Engineer: The chemical problem is to pair with an exposed strand edge while also suiting the mixed polar and nonpolar surface beside it. The target is a PucR family transcriptional regulator from Erysipelotrichia, possibly just one domain.

Target sequence: MVKYYFFISQKDINAERFNAALVSSYKNIFSITFFDGRSGYVLSDEHLYDYLESLIPVIMSDTDNSYQFLMSHDDSQVSRTAMKKMTKSRGVHLSTMADILLNLALENDFELISLAKRQYAAISRPLMVTAEMFISCGLNASLAAKKLYVHRNTFAYRLNQFIEATNLDIRDFHNALFFNIFTKLISNSRIQ

Starting minibinder: MSSSFKGTTLNLGSEEDEDRTERIAKAMLRRAERYGHEFLAPQAENAKEILKQLEEYRAKKKQ

Analyst: All structures and binding outcomes here come from computation, not measurement. The binder lays a strand along target F30 to F34, and two helices cover the neighboring surface.

Engineer: True or false: relative to the parent sequence, our best design at each step, binder substitution T8D would favor binding.

Analyst: False; predicted binding falls sharply. Strand residue T8 hydrogen-bonds to target T33, while the variant has no reliable docking position. Aspartate adds charge and is a poor strand former, and either could matter.

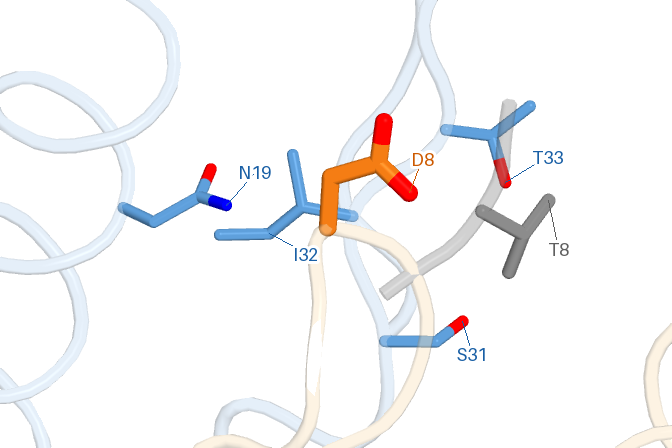
T8D overlaid on the parent's pose near target S31, I32 and T33, with the old side chain gray, the new one orange and target residues blue. Only one of the repeated predictions is pictured each time, with dashes for its possible hydrogen bonds; the discussion ignores those that don't recur across predictions.

Engineer: Say whether F39L raises binding.

Analyst: It doesn't; it lowers predicted binding. In the second helix, leucine keeps phenylalanine's contacts with target Q77, R118 and Q119, but binder K6 and E38 lose theirs. The smaller side chain may seat the binder differently.

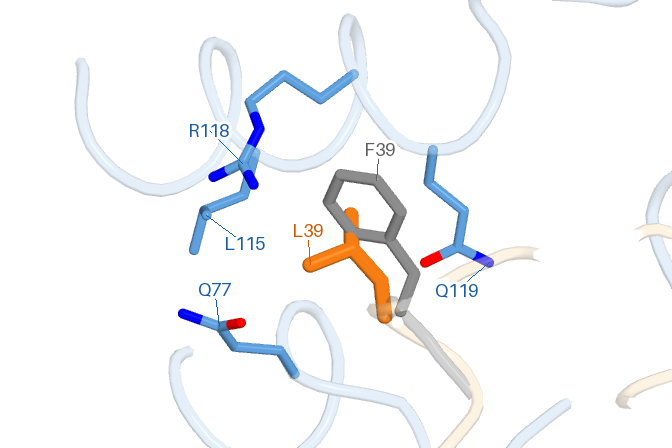
F39L beside target Q77, R118 and Q119.

Engineer: Tell me what K6D, R34Q, L40I and I50F together do to affinity.

Analyst: They lower predicted affinity greatly. In the parent, loop residue K6 rests on target F35, and helical L40 on target D74 and S76, while R34 and I50 only graze the target. The variant cannot be placed confidently, so the cause is unresolved.

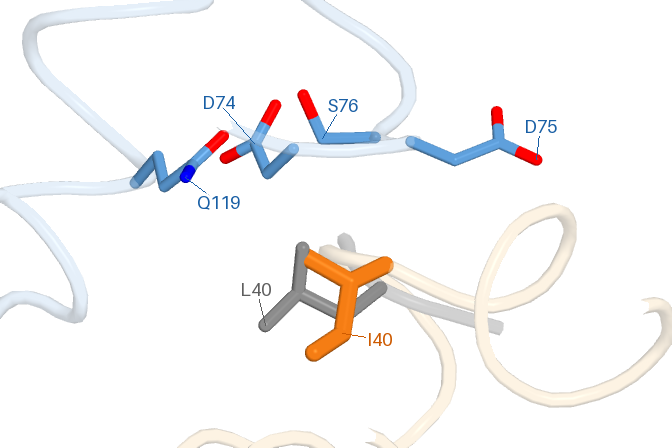
L40I overlaid on the parent's pose near target D74, D75 and S76.

Engineer: Does Y35I weaken binding?

Analyst: No, it is predicted to strengthen it. In the first helix, tyrosine packs against target A165; isoleucine also reaches T166 and N167, and binder R34 settles against target E164. A compact, branched side chain seems to fit better, despite some lost packing by binder F39 and L40. Y35I joins the parent sequence.

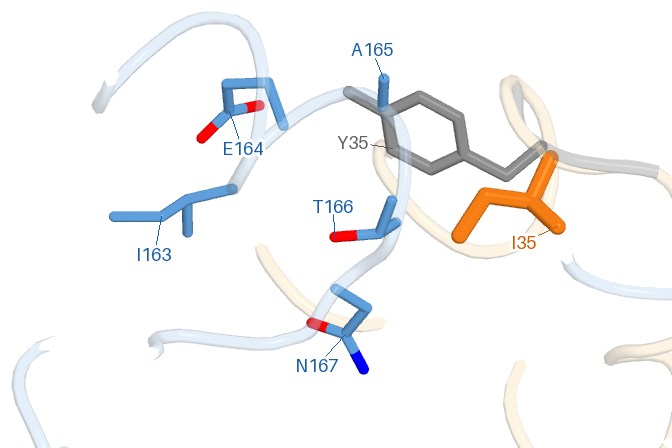
Y35I beside target A165, T166 and N167.

Engineer: Is the F39Y variant expected to bind less well than this parent?

Analyst: Yes, weaker binding is predicted. Tyrosine keeps phenylalanine's contacts and adds a hydrogen bond to the backbone of target R118, so the contacts leave the decline unexplained.

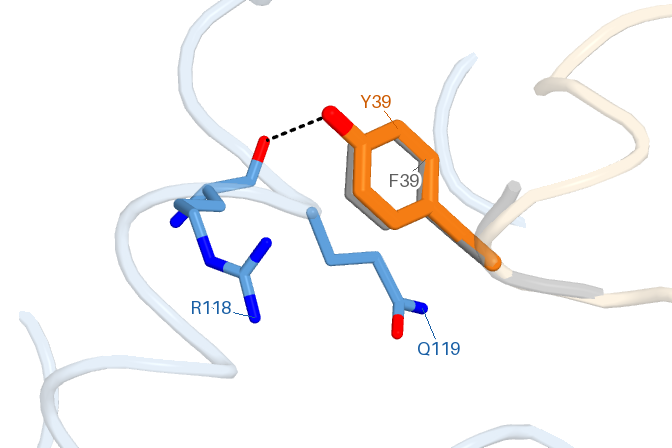
F39Y beside target R118 and Q119.

Engineer: Does combining G7F, N11F, F39Y and P42G favor binding or disfavor it?

Analyst: It favors it in the model, and all four carry forward. On the strand, F7 keeps glycine's backbone pairing and adds packing against target A15 and F34. N11 hydrogen-bonds to target I29 and F30, whereas F11 spreads over N19, V23, I29, S31 and I32. Y39 again bonds to target R118, and G42 loosens proline's contact with target D75. Burying nonpolar surface along the strand plausibly helps, but no substitution can take sole credit.

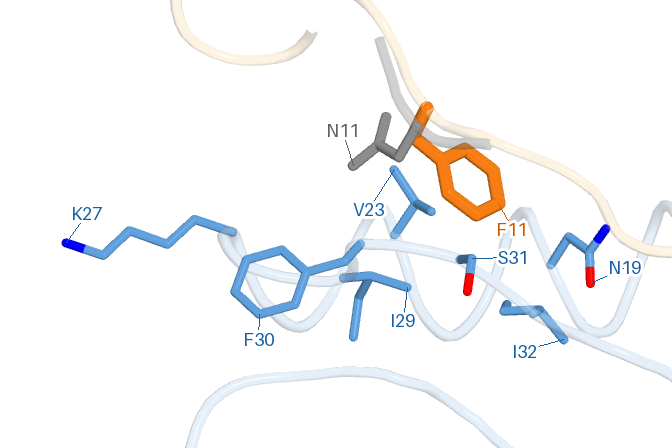
N11F among target N19, V23, I29, S31 and I32.

Engineer: True or false: R20D, I24L, R30E and G42W together would favor binding.

Analyst: False; they are predicted to disfavor binding. In the first helix, D20 gives up arginine's packing on target F30, and E30 loses the salt bridge to target E164, which it may repel. L24 still meets target V2 and F30. W42 gains packing on target S76, Q77 and R80, apparently without compensating.

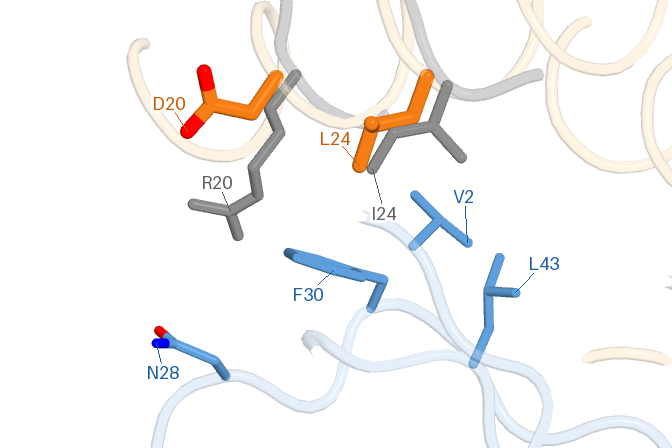
I24L and R20D near target V2 and F30.

Engineer: Say whether M28H raises binding.

Analyst: It does, according to the prediction. From the first helix, methionine lies against target Y4 and L43; histidine packs on V2 and Y4 and hydrogen-bonds to Y4. A small ring with polar nitrogens probably suits that tyrosine. M28H enters the parent sequence.

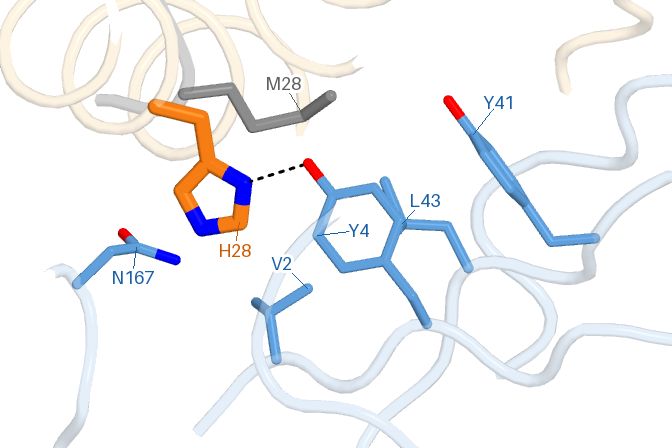
M28H beside target V2, Y4 and L43.

Engineer: Tell me what R34N does to affinity.

Analyst: It leaves predicted affinity about unchanged. Arginine packs on target E164 and A165, while the shorter asparagine makes no lasting contact, suggesting that this packing is dispensable. The parent keeps R34.

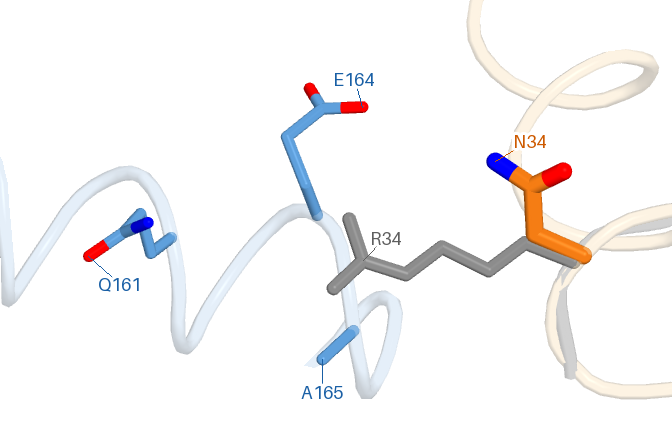
R34N near target E164 and A165.

Engineer: Does the set F5T, F11I, H28Y and Q43M weaken binding?

Analyst: Yes, greatly, in the model. I11 loses the ring's packing on target N19, S31 and I32. Y28 still packs on target Y4 but lacks the hydrogen bond, and M43, in the second helix, loses glutamine's bonds to the backbone of target D75. Loop position 5 is peripheral either way. Any of these losses could contribute.

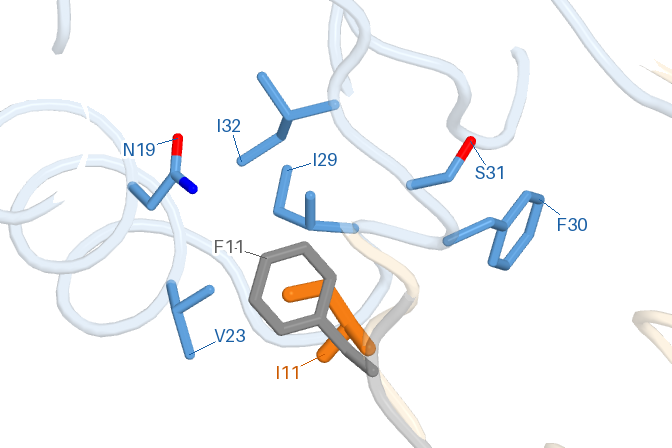
F11I near target V23, I29 and F30.

Engineer: Is the F5L variant expected to bind less well than the parent?

Analyst: No, comparable binding is predicted. Both side chains only brush target F34 and F35, so the ring seems to add little here. F5 stays.

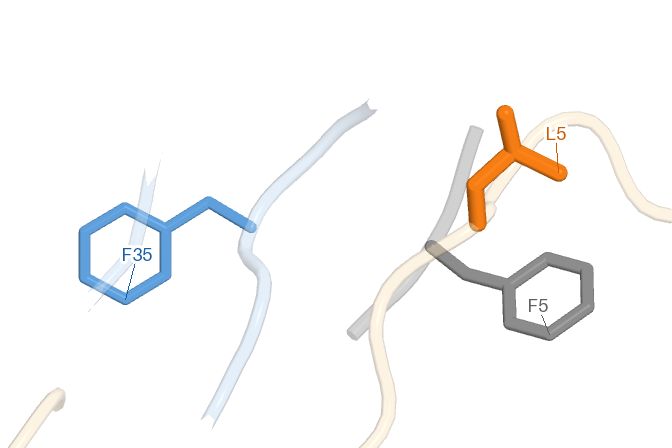
F5L beside target F35.

Engineer: Do F7M, H28F, L40T and I50V together favor binding or disfavor it?

Analyst: They strongly disfavor it in the prediction. M7 preserves backbone pairing with target F34, but F28 loses target V2 and the bond to Y4. T40 gives up leucine's packing on target S76 and Q119, and V50 loses an already faint contact. Positions 28 and 40 are plausible causes, though neither is isolated.

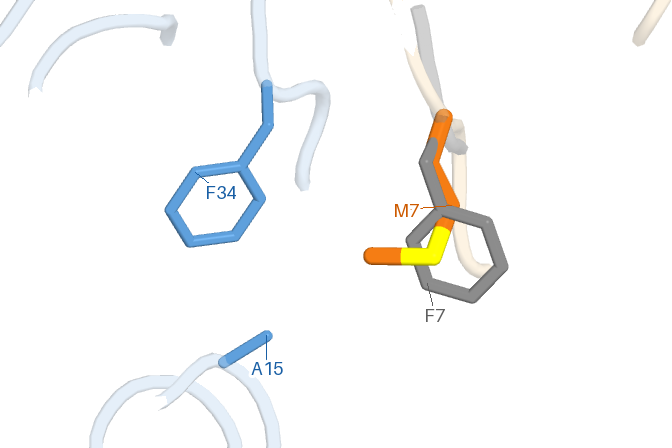
F7M near target A15 and F34.

Engineer: True or false: Q43N would favor binding.

Analyst: False; binding is expected to be far weaker. Asparagine still touches target Y4 and bonds to the backbone of D75, but loses glutamine's packing and backbone-to-backbone bond with D75. Binder contacts around target E164 also rearrange. Being one methylene shorter, the amide may pull the helix out of position.

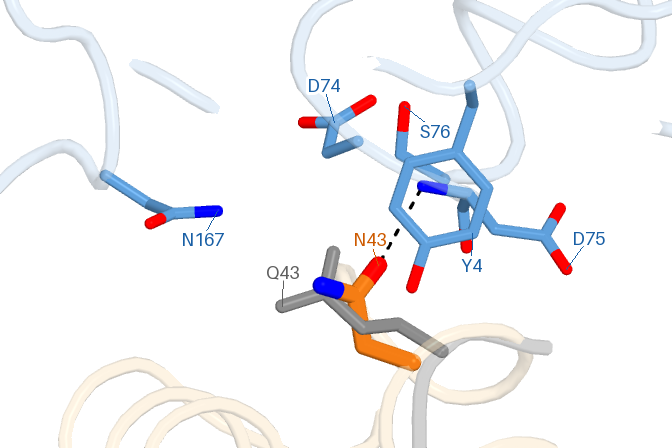
Q43N near target Y4 and D75.

Engineer: Say whether S3R, H28L, R30W and I50A together raise binding.

Analyst: They don't; computed binding falls. L28 retains only packing on target Y4, and W30 replaces the salt bridge to target E164 with packing. R3 and A50 lose marginal contacts. The missing polar interactions may explain the decline.

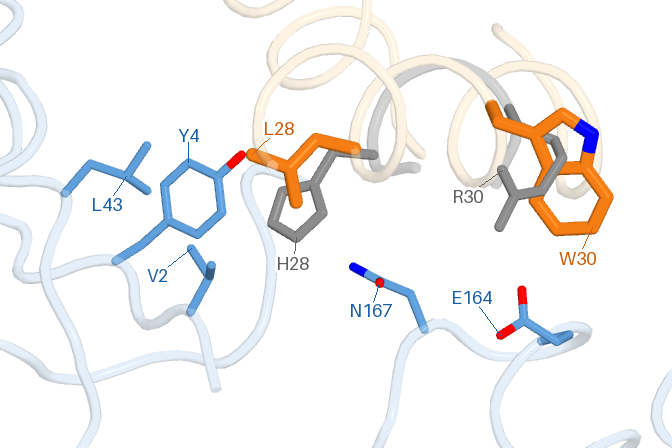
H28L and R30W near target V2, Y4 and E164.

Engineer: Tell me what T8N, F11W, I24K and Y39F do to affinity.

Analyst: They lower predicted affinity sharply, leaving no dependable model of the complex. The substitutions remove the threonine bonding to target T33, enlarge the ring against target V23 and I29, put charge beside target V2 and F30, and remove a hydroxyl near target R118. Their effects cannot be separated.

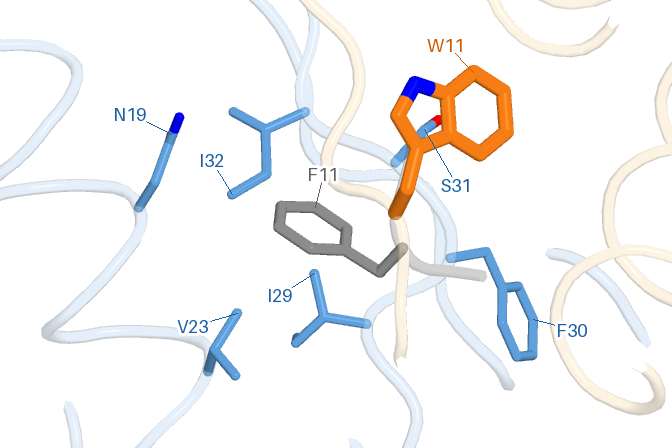
F11W overlaid on the parent's pose near target V23, I29 and I32.

Engineer: Which design is best overall?

Analyst: The one carrying G7F, N11F, M28H, Y35I, F39Y and P42G. It is predicted to bind far better than the start, with a confidently modelled interface.

Final sequence: MSSSFKFTTLFLGSEEDEDRTERIAKAHLRRAERIGHEYLAGQAENAKEILKQLEEYRAKKKQ

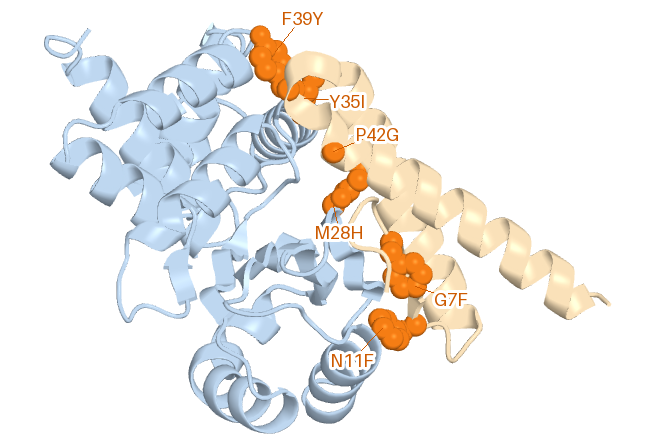
The final complex, with the target pale blue, the binder pale orange and side chains that differ from the start as orange spheres.

Engineer: What does this target want from a binder?

Analyst: The predictions favor a strand paired with target F30, I32 and F34, with binder T8 bonding to target T33. Single substitutions also support a small polar ring, H28, at target Y4; a compact hydrophobe, I35, at target A165 and T166; and the longer amide of Q43 at target D75. Position 39 seems to prefer an aromatic ring, though tyrosine alone offers no predicted advantage over phenylalanine.

Combined substitutions more tentatively support F11 on the target's nonpolar patch, a hydrophobe at 24, leucine at 40 and positive charge facing target E164. Positions 5 and 34 look tolerant. The predictions argue against aspartate at 8, shortening 43 and, less certainly, losing the hydrogen bond at 28.